# Antibody Fv mutations against an actinomycete alpha/beta fold hydrolase

Target, an alpha/beta fold hydrolase from Actinomycetes: MRTISRDGVRIAFEVVGRGRPLVLLHGFYGDRTTWHQSGHVAALADDHRLVLIDARGHGESDAPHDPDSYRIDRQVDDVIAVLDALGIDQAALWGASMGGTIGLHLAWSATRTPGSHRSGTPPPRSLAPP

Starting Fv, numbered sequentially along each chain: VH: EVQLVESGGGLVQPGGSLRLSCAASGFTLSLYGIHWVRQAPGKGLEWVASIIEVYDIIYYADSVKGRFTISADTSKNTAYLQMNSLRAEDTAVYYCARNGRLGKNGGMVYWGQGTLVTVSS VL: DIQMTQSPSSLSASVGDRVTITCRASQSVLDFLAWYQQKPGKAPKLLIYSASKLASGVPSRFSGSRSGTDFTLTISSLQPEDFATYYCQQSYDESGLTFGQGTKVEIK

Backbone model:
Amino acid sequence: MRTISRDGVRIAFEVVGRGRPLVLLHGFYGDRTTWHQSGHVAALADDHRLVLIDARGHGESDAPHDPDSYRIDRQVDDVIAVLDALGIDQAALWGASMGGTIGLHLAWSATRTPGSHRSGTPPPRSLAPP
Amino acid sequence: EVQLVESGGGLVQPGGSLRLSCAASGFTLSLYGIHWVRQAPGKGLEWVASIIEVYDIIYYADSVKGRFTISADTSKNTAYLQMNSLRAEDTAVYYCARNGRLGKNGGMVYWGQGTLVTVSS
Amino acid sequence: DIQMTQSPSSLSASVGDRVTITCRASQSVLDFLAWYQQKPGKAPKLLIYSASKLASGVPSRFSGSRSGTDFTLTISSLQPEDFATYYCQQSYDESGLTFGQGTKVEIK
Repeated sequence: MRTISRDGVRIAFEVVGRGRPLVLLHGFYGDRTTWHQSGHVAALADDHRLVLIDARGHGESDAPHDPDSYRIDRQVDDVIAVLDALGIDQAALWGASMGGTIGLHLAWSATRTPGSHRSGTPPPRSLAPP
Repeated sequence: EVQLVESGGGLVQPGGSLRLSCAASGFTLSLYGIHWVRQAPGKGLEWVASIIEVYDIIYYADSVKGRFTISADTSKNTAYLQMNSLRAEDTAVYYCARNGRLGKNGGMVYWGQGTLVTVSS
Repeated sequence: DIQMTQSPSSLSASVGDRVTITCRASQSVLDFLAWYQQKPGKAPKLLIYSASKLASGVPSRFSGSRSGTDFTLTISSLQPEDFATYYCQQSYDESGLTFGQGTKVEIK
């Protein structure tokens, strides 16, 4: 599935499972398939509606070459665009490394911008081996 | 053409300081993982530090934390390694390296030629 | 830190031999494993990324595989230019990239 972010960048995402919405943001060297490989999807999909997002520059999302396209506020807009496309008002968020940085800025933006999505960010953790 | 060129190596006494430079061309440095990797004479490769400037991500090996500082100057497309409190065991060739395209390439595809740092009394 | 234990430390082989080098991670690193070749006086060269994918320009006699936390680099028929030192490296833990200690492949 794909949506278009505020600045026109196409963002690829996948929805798996049912229950409470949970956004999964991969680390700098990964993409959304990392969560399948690590066993997170298999462990969480029965209790959560998982939203797996390819960050801009990664996986099947667009990869603009302009440095300004990678500002953190643009990447927060990507997550918001995905949640809006799914009709999700509130979701928890798990981010690894880069994904954690985006998630923290999303949480901070939600407290300062009217109409923003509410999110919770757990501390980043390495997964135990499957 | 992607290139990385290290400079700033030399001979220094224990406790001294050096600053290494990694000049990048053919790509925007701030969008990639930039790494310092060292190799002591006759020994293996050891990762030292990483910077991903656009995400304000900086990591250090335990062996250099508190002594070394990695940084970048985006206006010069250059990364730096400030090395303080140098020890004999810091003697190595220091390489600057970059990962492949953004995202799905965890390997270090581009390497500079290396710069030798010798820490000797 | 994720420890990468490489074996053997060195080996002697003849042109045409099948060579296998192993690398064990102390915990799961998924497919975030690279293999490098390094010749004396030169920077390392990437051979394999994502555990099994050949880097651009690398001959097909090189292959990589994964079984759990065990990774294997195979050279199906050793060539004279393949005498070098080989390193594995994990990038799963971005805060602590680690290399194996290396495997020197020497001519018999």

All structures and binding outcomes here were predicted by computation, and none was measured.

## Heavy-chain Y55L and light-chain F32L

Predicted binding strength for the Y55L/F32L mutant was far lower than for the starting Fv, which remained the working design. Heavy-chain Y55, in CDR-H2, had packed against target F28, I72, Q75 and M98 and hydrogen-bonded to Q75. Leucine, shorter and without a hydroxyl, reached only F28 and M98. Light-chain F32 had covered target Y29, G30 and T34, whereas leucine just grazed Y29. Losing either ring could have been costly.

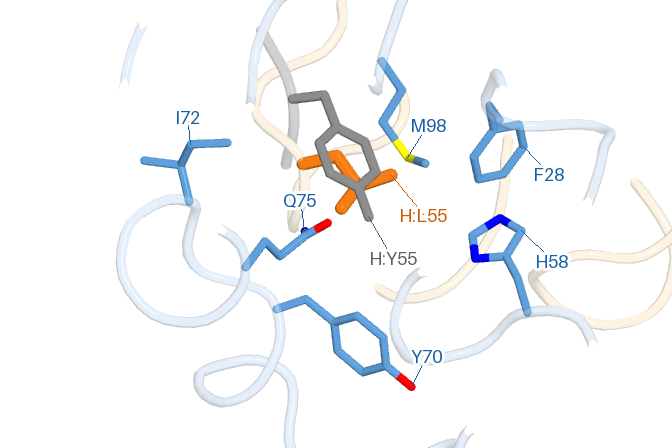
Heavy-chain Y55L near target F28, I72, Q75 and M98, with the old side chain gray, the new one orange and the target blue. Throughout, dashed lines are the polar contacts of just the one model drawn; the discussion ignores those that don't recur across predictions.

## Heavy-chain V54L and G103Y, light-chain S28Y and L30Q

For this mutant, the predicted affinity declined sharply. Heavy-chain L54 added target I72 to the existing Y70 contact, and light-chain Y28 picked up target Q37. Light-chain Q30 traded packing on target Q37 and S38 for a hydrogen bond to T33. Heavy-chain G103 had lain lightly against target F28, Y29, G30, G57 and H58, but tyrosine met only H58. A ring may not have fitted where CDR-H3 passed so close to the target.

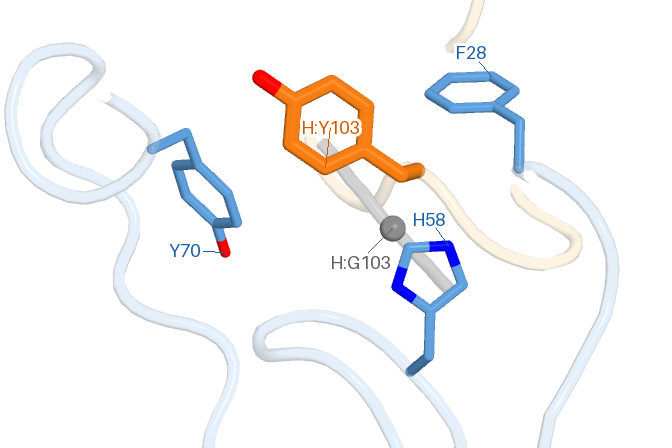
Heavy-chain G103Y near target F28, H58 and Y70, with the old binder superposed on the new pose.

## Heavy-chain Y55T and G103H

Our calculations indicated that Y55T with G103H strongly disfavored complex formation. No reliable pose emerged, so the new contacts could not be read. Threonine was probably too short to span target F28 and Q75 as tyrosine had, and histidine may have crowded the glycine's position.

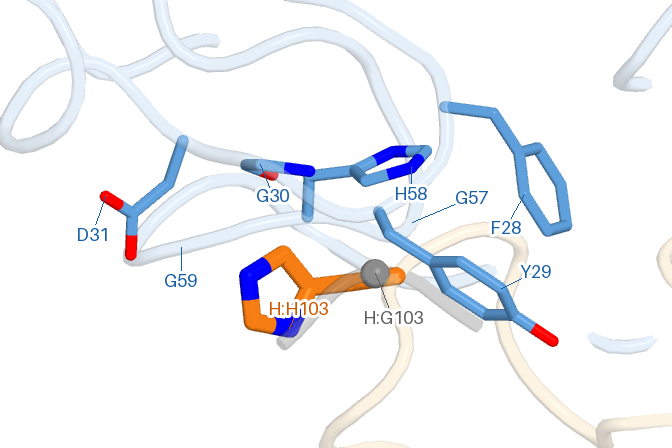
Heavy-chain G103H with target F28, Y29, G30, G57 and H58.

## Heavy-chain V54Y and G103I

Computed binding for V54Y with G103I was much weaker than for the working design. Heavy-chain Y54 left target Y70 for R71 and I72, hydrogen-bonding to the I72 backbone. Heavy-chain I103 made no lasting contact. The new bond evidently did not compensate, and suspicion again fell on a side chain at position 103, although it had not been tested alone.

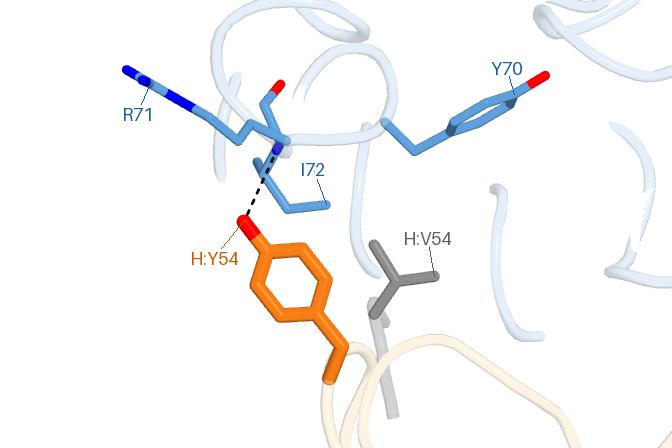
Heavy-chain V54Y beside target Y70, R71 and I72.

## Light-chain Y92F and E94G

Binding strength for this CDR-L3 mutant was predicted to be lower than for the working design. Light-chain E94 had packed on target Y29 and hydrogen-bonded to S97 and the backbone of F28, and glycine gave up all of that. Light-chain F92 gained target L127, and heavy-chain L31 gained target H65. Those additions probably could not replace a carboxylate tying two target loops to the antibody.

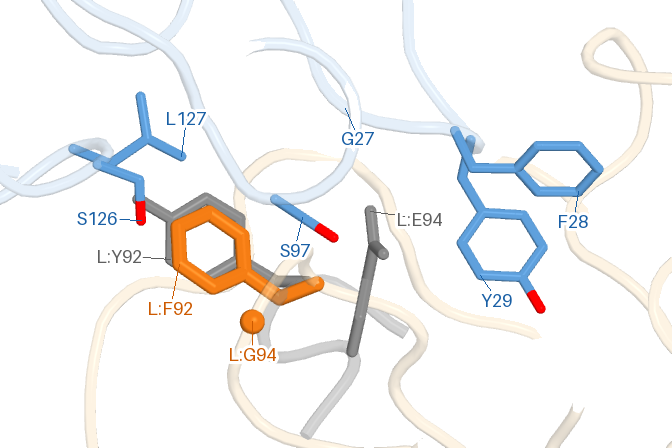
Light-chain E94G and Y92F with target F28, Y29, S97 and L127.

## Heavy-chain V54I and V109A

For the V54I/V109A mutant, the predicted affinity improved, and it became the working design. Heavy-chain I54 packed on target Y70 as valine had, while heavy-chain position 109 had no stable contact either way. Isoleucine keeps valine's beta branch and adds one carbon, which may have fitted the ring more snugly. An indirect effect of V109A on CDR-H3 was also possible.

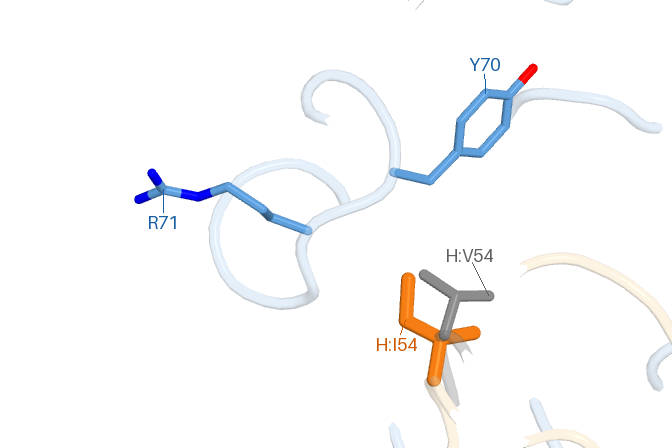
Heavy-chain V54I beside target Y70 and R71.

## Heavy-chain L31I, I57L, L102I and N105G

Our calculations indicated that these four mutations together favored complex formation, and all were carried forward. Heavy-chain I31 kept target P67 and Y70. Heavy-chain L57 kept target S97 but lost M98, and heavy-chain I102 kept target G57 and Y70 but lost F28 and H58. Heavy-chain G105 only brushed target Y29, where asparagine had made a backbone-to-backbone hydrogen bond. These thinner contacts did not explain the gain, though glycine may have eased the loop's conformation.

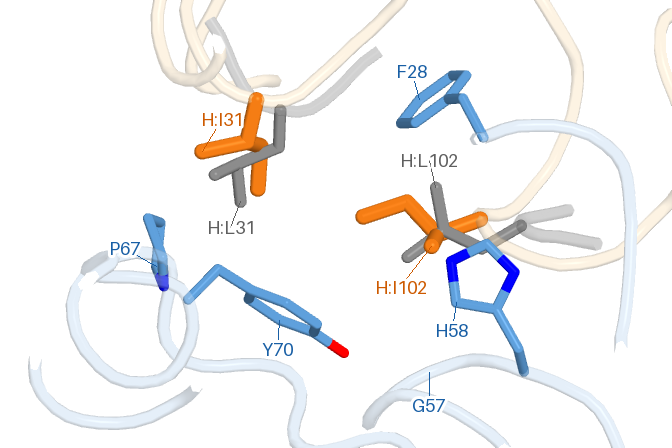
Heavy-chain L102I and L31I with target F28, G57, H58, P67 and Y70.

## Heavy-chain I54Y, Y55R, G105S and G106N

Computed binding for this mutant was far weaker than for the working design, and its pose was too uncertain to interpret. By this stage heavy-chain Y55 also packed on target T101 and made a backbone hydrogen bond with it. Arginine would have brought a charge into those largely nonpolar surroundings. The larger residue at heavy-chain 54, or the loss of two glycines beside target Y29, could also have contributed.

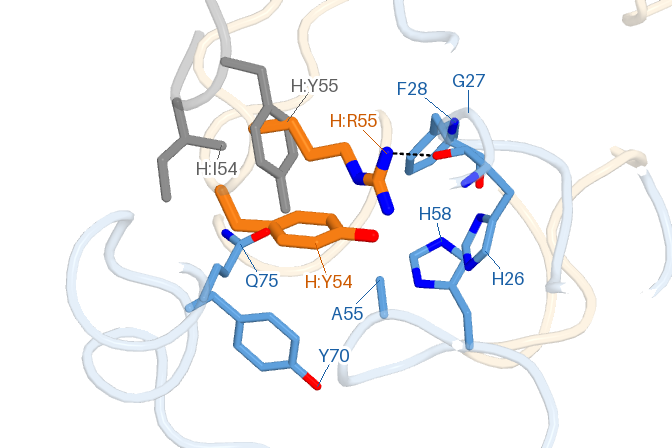
Heavy-chain Y55R and I54Y with target F28, H58, Y70 and Q75.

## Heavy-chain I54L and I102G, light-chain S91D

Modelled binding strength for this mutant fell below that of the working design. Heavy-chain L54 again reached target Y70 and I72. Light-chain D91 packed on target Y29, which serine had only grazed, and light-chain D31 gained a hydrogen bond to target Q37. Heavy-chain G102, however, exchanged packing on target G57 and Y70 for a backbone hydrogen bond to H58. Removing that hydrophobic side chain was a plausible cost.

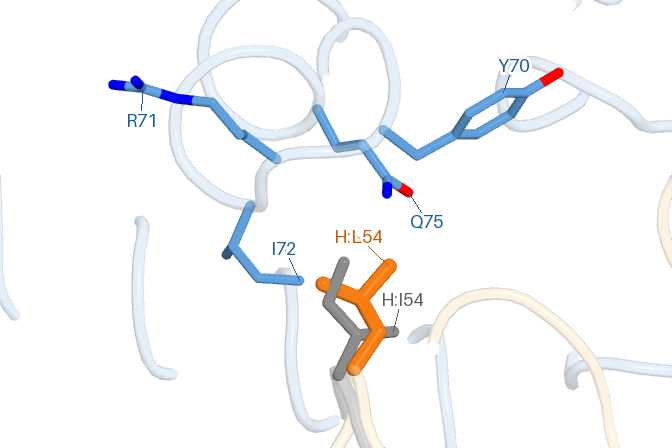
Heavy-chain I54L with target Y70, R71, I72 and Q75.

## Heavy-chain I54V, L57I and G105L, light-chain E94Q

For this mutant, the predicted affinity dropped steeply. Light-chain Q94 kept target Y29 and S97 but lost the bond to the F28 backbone, perhaps because an amide is a weaker acceptor than a carboxylate. Heavy-chain L105 made no lasting contact, and heavy-chain Y55 lost its packing on target T101. The two heavy-chain reversions left V54 on target Y70 and moved I57 from target S97 to M98. Small gains at heavy-chain Y59 and light-chain S91 apparently did not offset the losses.

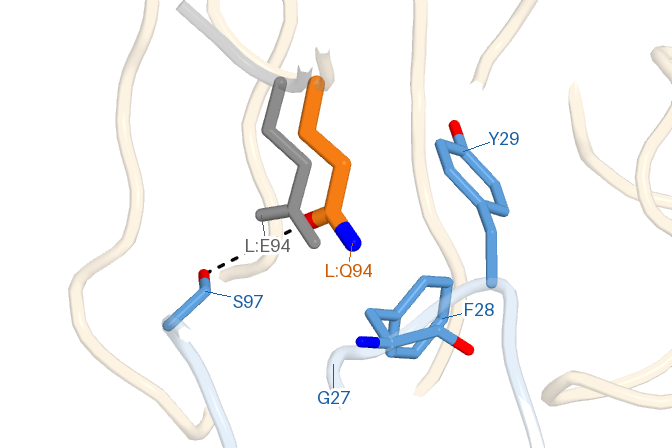
Light-chain E94Q with target F28, Y29 and S97.

## Heavy-chain N99W and light-chain D31R

Our calculations indicated that N99W with D31R disfavored complex formation. Both made more contact locally: heavy-chain W99 added target F28 to Y29, and light-chain R31 packed on target Q37, which aspartate had only brushed. But heavy-chain I102 lost target Y70, and light-chain E94 lost its bond to the target F28 backbone. The bulky indole may have displaced its neighbors.

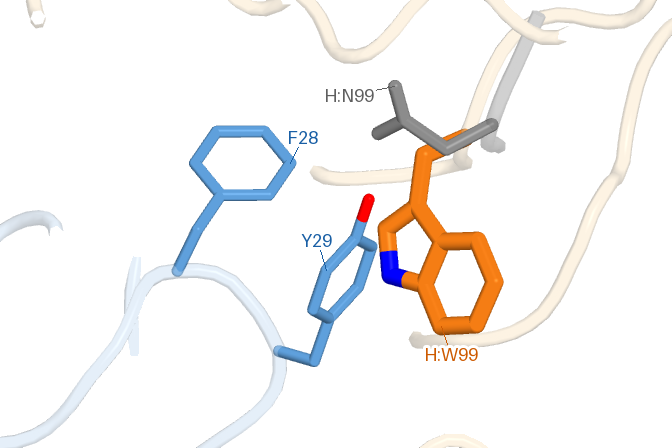
Heavy-chain N99W beside target F28 and Y29.

## Heavy-chain I31L, L57I and R101E, light-chain A55Q

Computed binding for this mutant was essentially unaltered, and the working design stayed as it was. Heavy-chain L31 still packed on target P67 and Y70, and heavy-chain I57 on target S97. Neither heavy-chain 101 nor light-chain 55 held a contact before or after. The two aliphatic sites seemed to accept either isomer, although opposing effects could have cancelled.

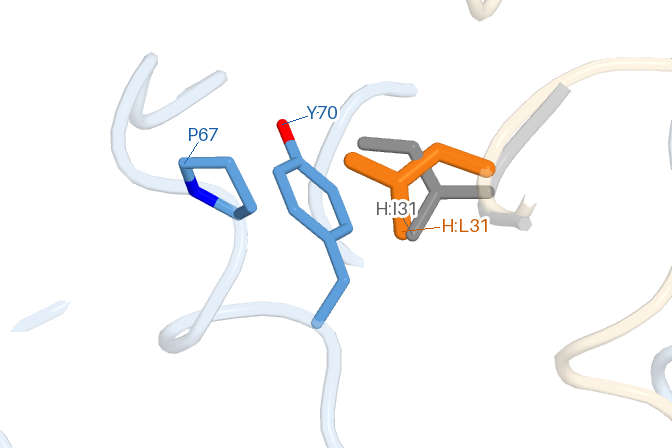
Heavy-chain I31L beside target P67 and Y70.

## Heavy-chain I31F, H35L and Y55T, light-chain E94S

Predicted binding strength for this mutant was far lower than for the working design, and no dependable pose was found. Three hydrogen-bonding side chains had been replaced at once: heavy-chain H35 (to target Y29), heavy-chain Y55 (to target Q75) and light-chain E94 (to target F28 and S97). That probably removed too much anchoring, leaving the effect of phenylalanine at heavy-chain 31 unknown.

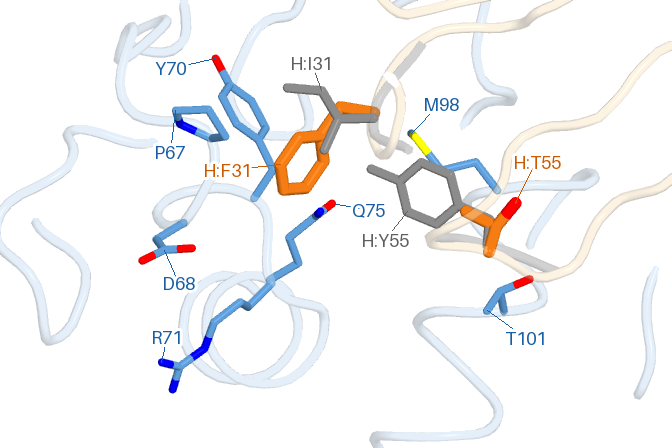
Heavy-chain Y55T and I31F, superposed on the earlier pose, with target P67, Y70, Q75, M98 and T101.

## Heavy-chain N99A, G103K and G105S, light-chain L30V

For this mutant, the modelled affinity declined greatly. Heavy-chain A99 still packed on target Y29, S105 still grazed it, and H35 gained packing there. Heavy-chain K103 only brushed target G57, a contact that neighboring I102 lost. The shorter light-chain V30 kept target Q37 but no longer reached S38. The contact changes were modest for such a drop, but a lysine replacing glycine could have strained CDR-H3.

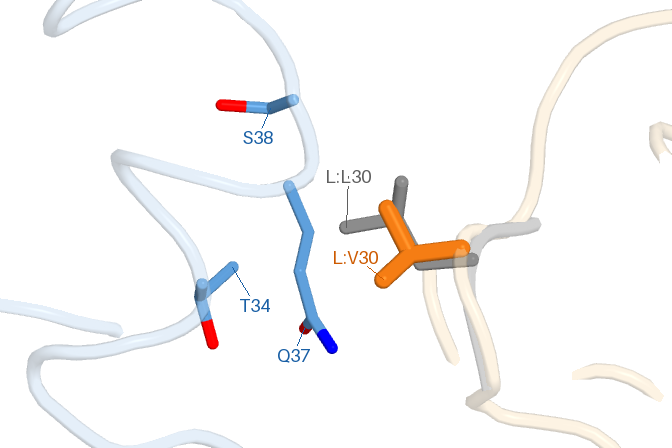
Light-chain L30V with target T34, Q37 and S38.

## Heavy-chain E53A and R101E, light-chain A55Q

Our calculations indicated that this combination favored complex formation, and it became the working design. None of the three positions had a stable target contact before or after, yet heavy-chain I102 gained packing on target F28, and light-chain S91 on target Y29. The benefit was presumably indirect, through loop positioning or charge. R101E and A55Q had already appeared in a neutral mutant, which hinted at E53A, but that mutant's two reversions prevented a clean assignment.

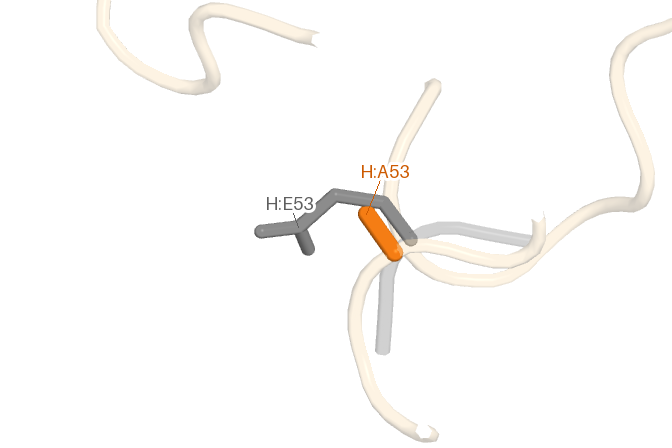
Heavy-chain E53A, with no target residue near enough to be drawn.

## The final design and what the target wants

That last mutant was the best overall, with a confidently modelled interface and far stronger predicted binding than the starting Fv. It carried heavy-chain L31I, E53A, V54I, I57L, R101E, L102I, N105G and V109A, plus light-chain A55Q.

Final Fv: VH: EVQLVESGGGLVQPGGSLRLSCAASGFTLSIYGIHWVRQAPGKGLEWVASIIAIYDLIYYADSVKGRFTISADTSKNTAYLQMNSLRAEDTAVYYCARNGEIGKGGGMAYWGQGTLVTVSS VL: DIQMTQSPSSLSASVGDRVTITCRASQSVLDFLAWYQQKPGKAPKLLIYSASKLQSGVPSRFSGSRSGTDFTLTISSLQPEDFATYYCQQSYDESGLTFGQGTKVEIK

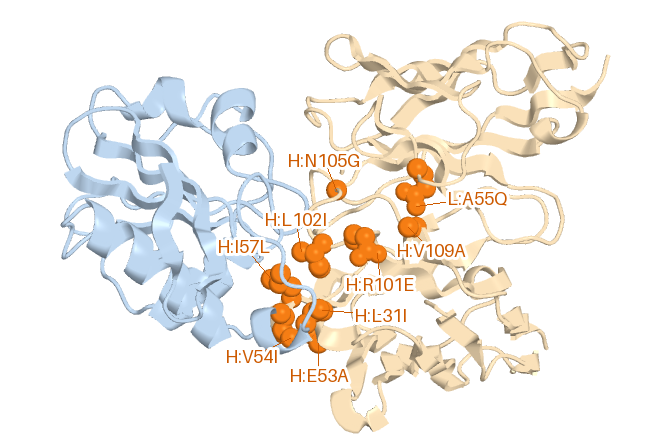
The final complex, with the target pale blue, the binder pale orange and the mutated side chains as orange spheres.

The predictions favored keeping the aromatic and polar anchors around target F28 and Y29. Heavy-chain 55 suited tyrosine, with a ring to pack among target F28, I72, M98 and T101 and a hydroxyl available for Q75. Light-chain 94 suited glutamate, bridging target S97 and the F28 backbone. Heavy-chain H35 and N99 and light-chain F32 and S91 surrounded target Y29.

Around these, the models favored medium aliphatic side chains: heavy-chain I54 on target Y70, isoleucine or leucine at heavy-chain 31 and 57, heavy-chain I102 on target F28, G57 and H58, and light-chain L30 on the helix bearing target Q37 and S38.

The predictions argued against replacing heavy-chain Y55 or light-chain E94, giving up glycine at heavy-chain 103, or adding bulk at heavy-chain 99 or 105. Because mutations always came in groups, these preferences remained inferences. Predicted gains came with conservative swaps and changes away from the contact surface, while extra contacts from larger residues were a poor guide.